# Editing a minibinder against YtxJ

The target is the bacillithiol system redox-active protein YtxJ from Gracilibacillus.

Target sequence: MEIKNIESIEDFQQIMEENNEFVLLKNSLTCPISTAANHEYESFSENSNIPLFRLNVQHARELSNYIEDMYQIKHESPQVIRVVDGKPAWDTSHSNITESNLENNCL

Starting binder: SLEGMSPEEKEKELKNQRKDRISNLTYLTKELIKVLLSPERGSKAGIAKIIKAISMMIQILAQ

Predicted structure:
Amino acid sequence: MEIKNIESIEDFQQIMEENNEFVLLKNSLTCPISTAANHEYESFSENSNIPLFRLNVQHARELSNYIEDMYQIKHESPQVIRVVDGKPAWDTSHSNITESNLENNCL
Amino acid sequence: SLEGMSPEEKEKELKNQRKDRISNLTYLTKELIKVLLSPERGSKAGIAKIIKAISMMIQILAQ
């Protein structure tokens, strides 16, 4: 499944309207922990049938803050959030973002 | 990239990036403590890697 980069609140709102479920990665461009997590996310995408999104926090800070406020999940980067029927169903962060954990919790 | 931001927006984003780095340092410190307290205990090489990562993050924060 292709990972789609998003930056704006408007794009994210449309994603929520169009998708009953999806996965979002909050990625940091300047963090080695986030580089490793992004590699795991890309590996997961090869086997995923659900829509996958990524924001880069340095380019989407307003969106990142919006997501934290709306879902009431403390911001981390890297951080993965699985969304089902408009609600967060699972989240994890840092080195817990592995292909295995993504498969076990999002498929 | 901070390009295209006003001076105020740049300063706010740099503060946010610094907060993110402090959070990541806190995370790495907690991971080191877990490894040191684990019944299995990490290898000396594995512990050295975590300490090196912490040291690099501290250097970045000091800039």
């Amino acid at each position: 499944m292709e990972i789609k980069n998003i930056e704006s609140i408007e794009d994210f709102q449309q994603i929520m309207e169009e998708n009953n479920e999806f996965v979002l990665l909050k990625n940091s461009l300047t963090c080695p922990i986030s580089t490793a997590a992004n590699h795991e996310y890309e590996s997961f995408s090869e086997n995923s049938n659900i829509p996958l999104f990524r924001l880069n926090v340095q380019h989407a800070r307003e969106l990142s803050n919006y997501i934290e406020d709306m879902y009431q999940i403390k911001h981390e980067s890297p951080q993965v959030i699985r969304v089902v029927d408009g609600k967060p169903a699972w989240d994890t962060s840092h080195s817990n973002i592995t292909e295995s954990n993504l498969e076990n919790n999002c498929l | 990239s901070l390009e295209g931001m006003s001076p105020e927006e740049k300063e706010k984003e740099l503060k946010n990036q610094r907060k993110d780095r402090i959070s990541n340092l806190t995370y790495l410190t907690k991971e080191l403590i877990k490894v040191l307290l684990s019944p299995e205990r990490g290898s000396k090489a594995g512990i050295a890697k975590i300490i090196k990562a912490i040291s690099m993050m501290i250097q970045i924060l000091a800039q």

All structures and binding effects described here come from computational prediction, and none has been measured.

## Q17E, S23N and S55T

What happens when the binder takes Q17E, S23N and S55T together?

The candidate scores level with the start, which remains the working design. On the binder's first helix, E17 still rests against target Q58 and adds a salt bridge to target R61, while N23 loses serine's hydrogen bond to target E76. Position 55, on the second helix, makes no lasting contact either way. The gain and loss may cancel.

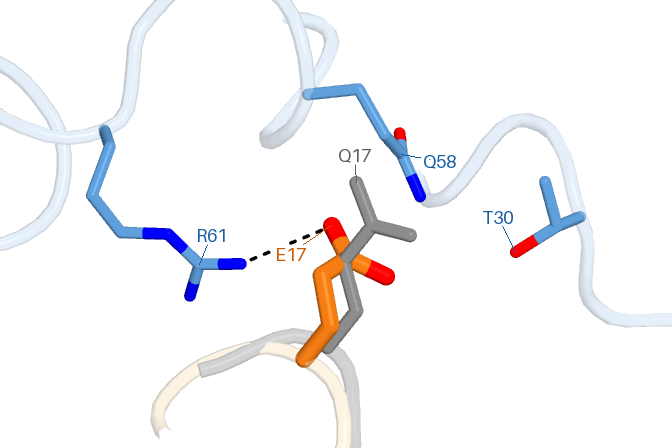
Q17E near target T30, Q58 and R61, with the old side chain gray, the new one orange and target residues blue. Each close-up shows one of several predicted models, with close polar atoms joined by dashes; the text goes by what most predictions agree on, which may be fewer bonds.

## D20A

How does D20A fare on the first helix?

It is disfavored by the calculation and set aside. Aspartate forms a salt bridge with target R61 and a hydrogen bond with target H75. Alanine's methyl group can do neither, which probably explains why the candidate has no reliable placement on the target.

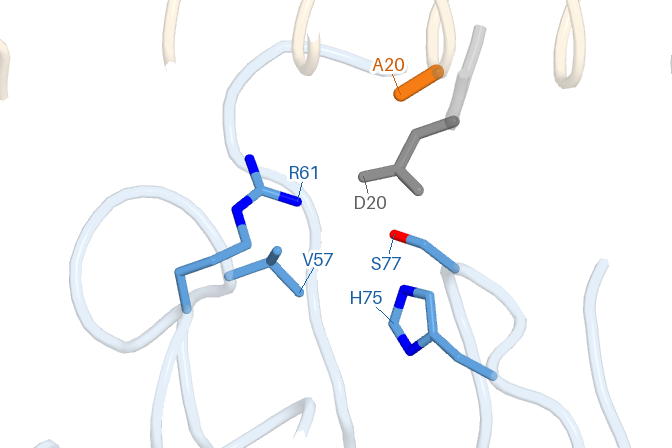
D20A beside target V57, R61, H75 and S77.

## N16A

What does N16A do, one turn earlier?

It gives a better predicted binder and becomes the working design. Alanine lies against target R61 just as asparagine does, so the contacts offer no clear reason. Alanine's greater preference for helices may contribute.

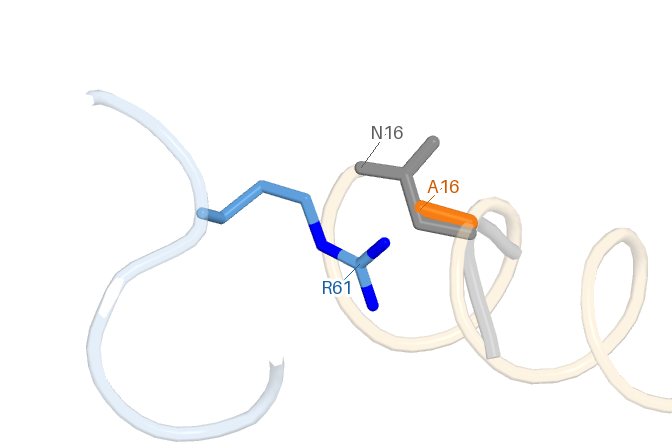
N16A next to target R61.

## K30E

Does reversing a charge with K30E matter?

Here the result is about even, and the edit is not kept. Neither lysine nor glutamate holds a contact with the target from this first-helix position.

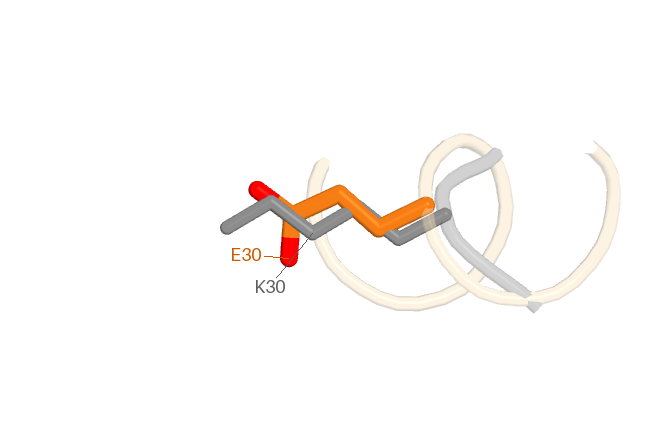
K30E, with no target residue near enough to show.

## D20S

How does the binder respond to D20S?

It scores far below the working design, and its bound arrangement becomes uncertain. Serine can form hydrogen bonds, but it is short and uncharged, so it likely cannot replace aspartate's links to target R61 and H75. D20 stays.

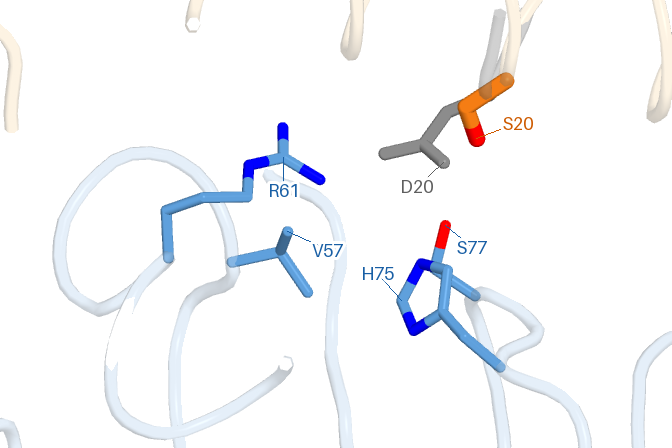
D20S overlaid on the working design's pose, with target V57, R61, H75 and S77.

## Q17D

What comes of Q17D?

The calculation has no real preference, so Q17 stays. The shorter aspartate hydrogen-bonds to target Q58 where glutamine leans against it, apparently an even trade.

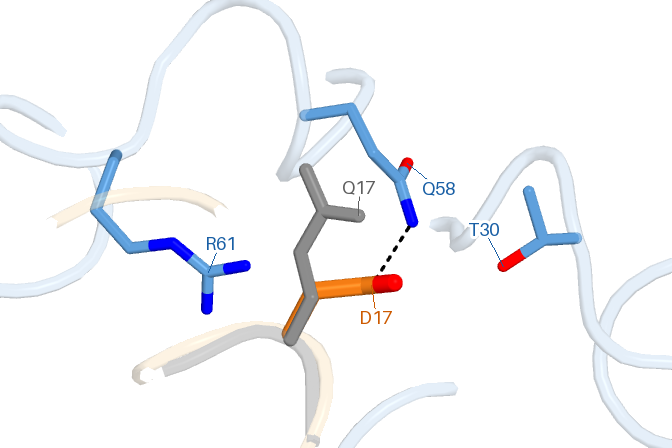
Q17D with target T30, Q58 and R61.

## S1N

Does S1N, in the binder's opening loop, make a difference?

Predicted binding is essentially unchanged, and S1 is retained. Serine only grazes target Q58 and H59. Asparagine settles against H59 and its backbone hydrogen-bonds to that of Q58, but a chain end may be too mobile for this to count.

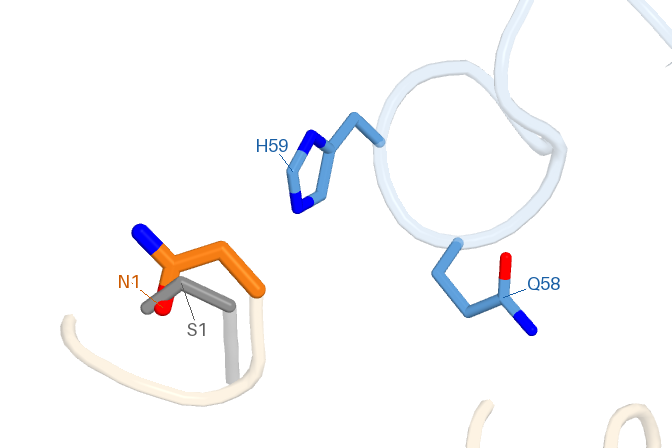
S1N near target Q58 and H59.

## Y27L

What if Y27L replaces an aromatic ring on the first helix?

The candidate roughly ties with the working design and is not adopted. Tyrosine lies against target I33 and H94 and hydrogen-bonds to the backbone and side chain of target S95. Leucine keeps only the H94 contact. New contacts elsewhere may compensate: binder Q59 and I60 meet target P32, and binder Q63 hydrogen-bonds to the backbone of target T30.

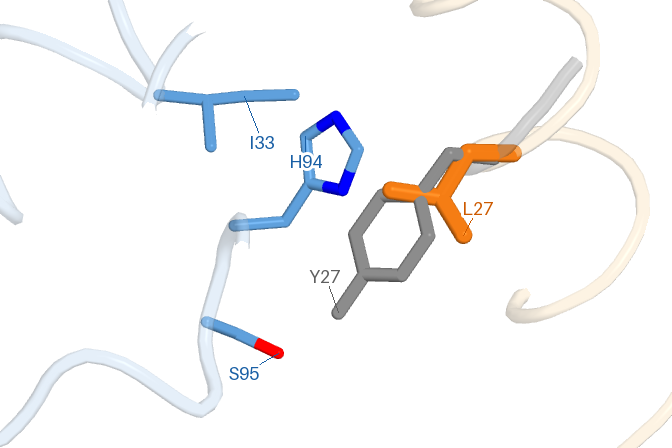
Y27L beside target I33, H94 and S95.

## Q17N

How does the shorter amide of Q17N compare?

It scores about the same, leaving Q17 in place. Asparagine trades packing against target Q58 for hydrogen bonds to target T30 and Q58. Again, new polar contacts at this position bring no evident benefit, perhaps because they only replace bonds to water.

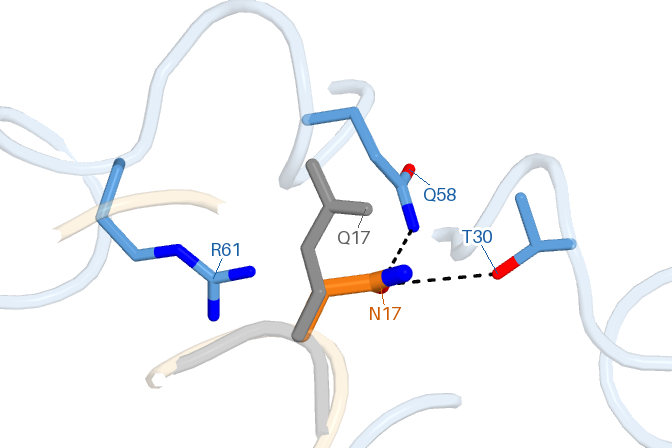
Q17N with target T30, Q58 and R61.

## E13T

What follows from E13T on the first helix?

The calculation favors it, and it joins N16A in the working design. Glutamate rests against target R61 and forms a salt bridge with it, whereas threonine has no persistent target contact. Meanwhile binder Q59 and I60 gain contact with target P32, and binder Q63 hydrogen-bonds to the backbone of target T30. These may outweigh the loss, although they also appear with Y27L without a net gain.

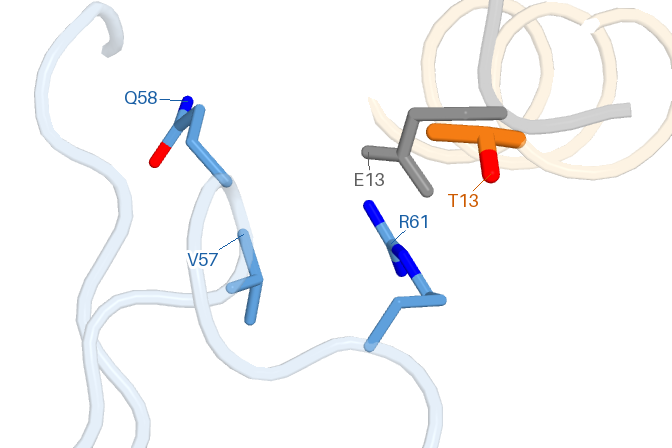
E13T near target V57, Q58 and R61.

## A16F, D20Y and Q59V

What is the combined effect of A16F, D20Y and Q59V?

The candidate is a far poorer predicted binder, with no dependable pose, and is dropped. In the working design, A16 touches target R61, D20 bonds to target R61 and H75, and Q59 meets target P32. Losing aspartate is a plausible cause given the earlier D20 edits, but crowding by the new rings or the change at 59 could share the blame.

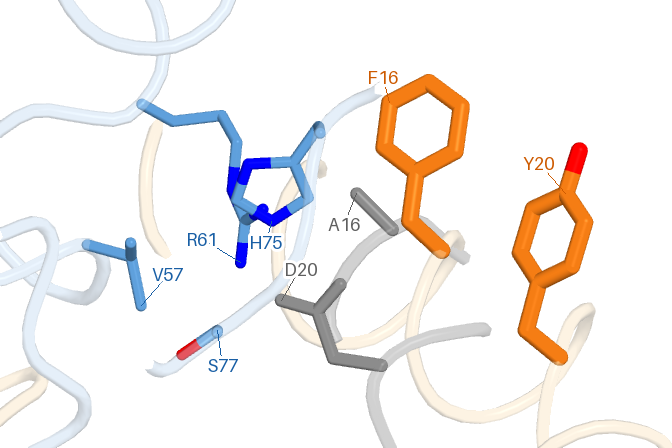
D20Y and A16F overlaid on the working design's pose, with target V57, R61, H75 and S77.

## K30E alongside T13

How does K30E behave now that the binder carries T13?

It is strongly disfavored by the calculation and is not kept. K30 has no lasting target contact, yet the candidate cannot be placed with confidence. The contacts do not explain why a previously neutral edit is so costly here.

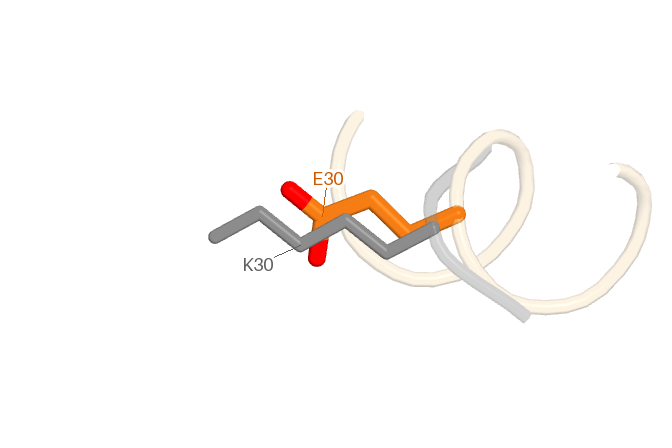
K30E, with no target residue within drawing range.

## A53L

Does adding bulk with A53L change anything?

The candidate scores on a par with the working design, so A53 stays. Neither side chain engages the target steadily from this spot on the second helix.

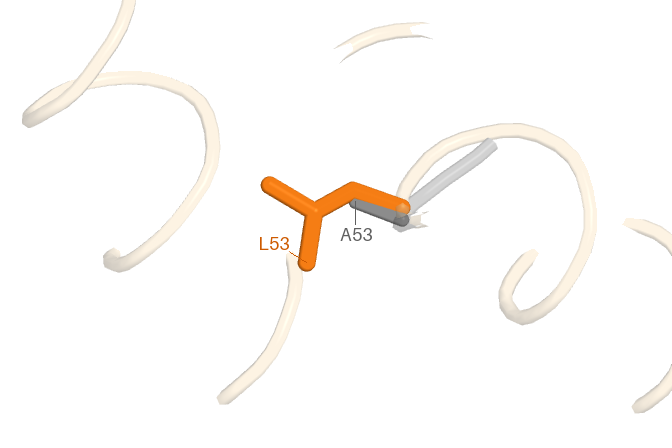
A53L, with no target residue close enough to draw.

## L37K

What about L37K on the first helix?

It scores far below the working design and is discarded. Leucine makes no steady target contact, yet the lysine candidate has no trustworthy pose. One possibility is that a charge here disturbs the binder's own hydrophobic packing.

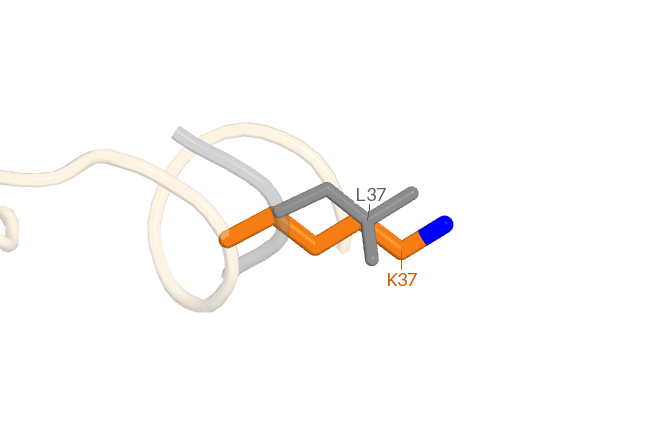
L37K, with no target residue nearby to show.

## M56L

How does M56L fare on the second helix?

Predicted binding is much poorer, and M56 is retained. Methionine sits against target P32, while the leucine candidate finds no convincing placement. A flexible, unbranched chain may fit against the proline ring in a way that branched leucine cannot.

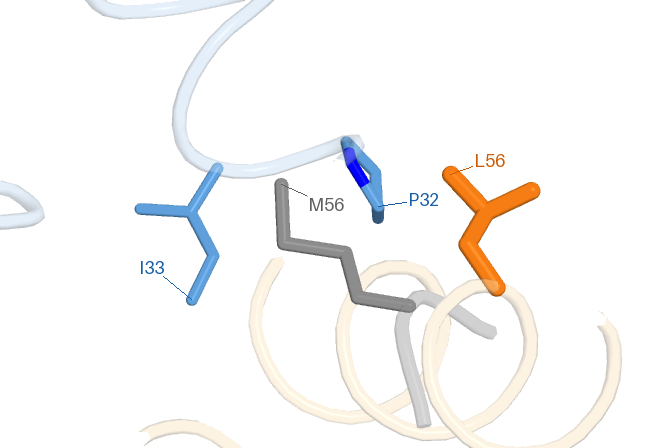
M56L overlaid on the working design's pose, with target P32 and I33.

## L28F

What does L28F do on the first helix?

The calculation heavily disfavors it, so L28 stays. Leucine makes a hydrophobic contact with target I33, and with phenylalanine the pose becomes uncertain. The rigid ring may be too large for the space.

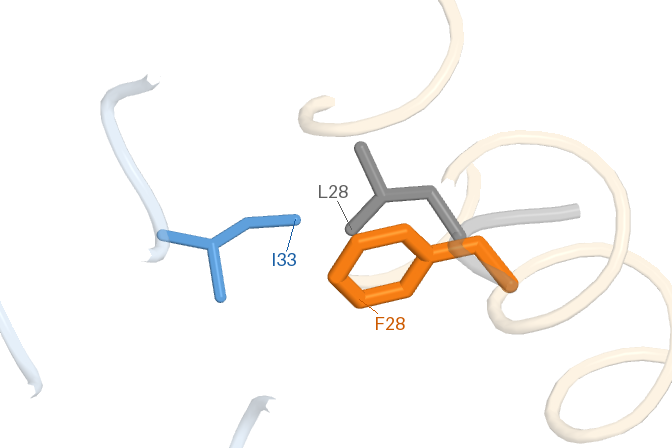
L28F next to target I33.

## T13E, K30E and K44V

What happens when T13E, K30E and K44V arrive together?

The candidate scores far above the working design and replaces it. E13 regains its packing and salt bridge with target R61. Position 30 and second-helix position 44 have no steady target contact before or after.

The salt bridge is unlikely to be the whole story. The first K30E candidate also carries E13, A16 and E30, yet shows no gain, and it differs from this one only at position 44. That indirect comparison points to K44V in this background, for a reason the contacts do not reveal.

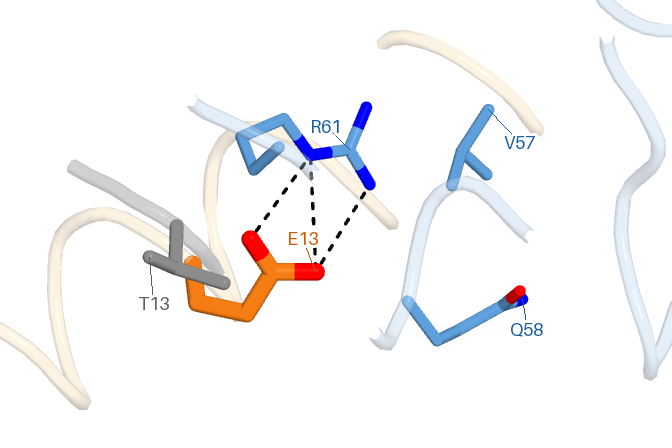
T13E near target V57, Q58 and R61.

## The resulting design

That candidate is the best overall and a far better predicted binder than the start. Its modelled interface is confident, and its net edits are N16A, K30E and K44V.

Final binder: SLEGMSPEEKEKELKAQRKDRISNLTYLTEELIKVLLSPERGSVAGIAKIIKAISMMIQILAQ

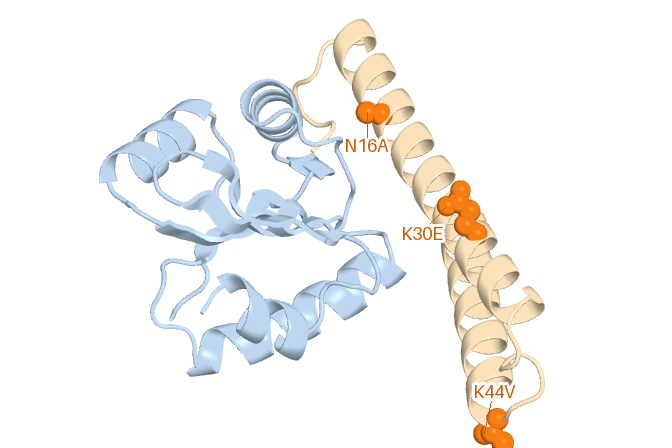
The whole complex, with the target pale blue, the binder pale orange and side chains that differ from the start as orange spheres.

## What does this target want from a binder?

The predictions favor aspartate at binder position 20, paired with target R61 and H75. Nearby, a small A16 and an acidic E13 also meet R61, though the E13 salt bridge is dispensable in one background. Binder S23 hydrogen-bonds to target E76, and binder N24, never edited, to target H94 and the backbone of S77.

Around target P32 and I33, the predictions favor hydrophobic side chains of particular shape: leucine at binder position 28 and methionine at 56. Binder Q59 and I60 also cover P32, while binder Q63 reaches target T30. Binder Y27 spans target I33, H94 and S95, although leucine does about as well.

The calculations argue against replacing binder D20, against L28F, M56L and L37K, and against K30E in the T13 background. Extra polar contacts at binder positions 1 and 17 bring little. Positions without target contacts still matter: valine is favored at 44 alongside E13 and E30, and such edits need judging in the sequence that will carry them.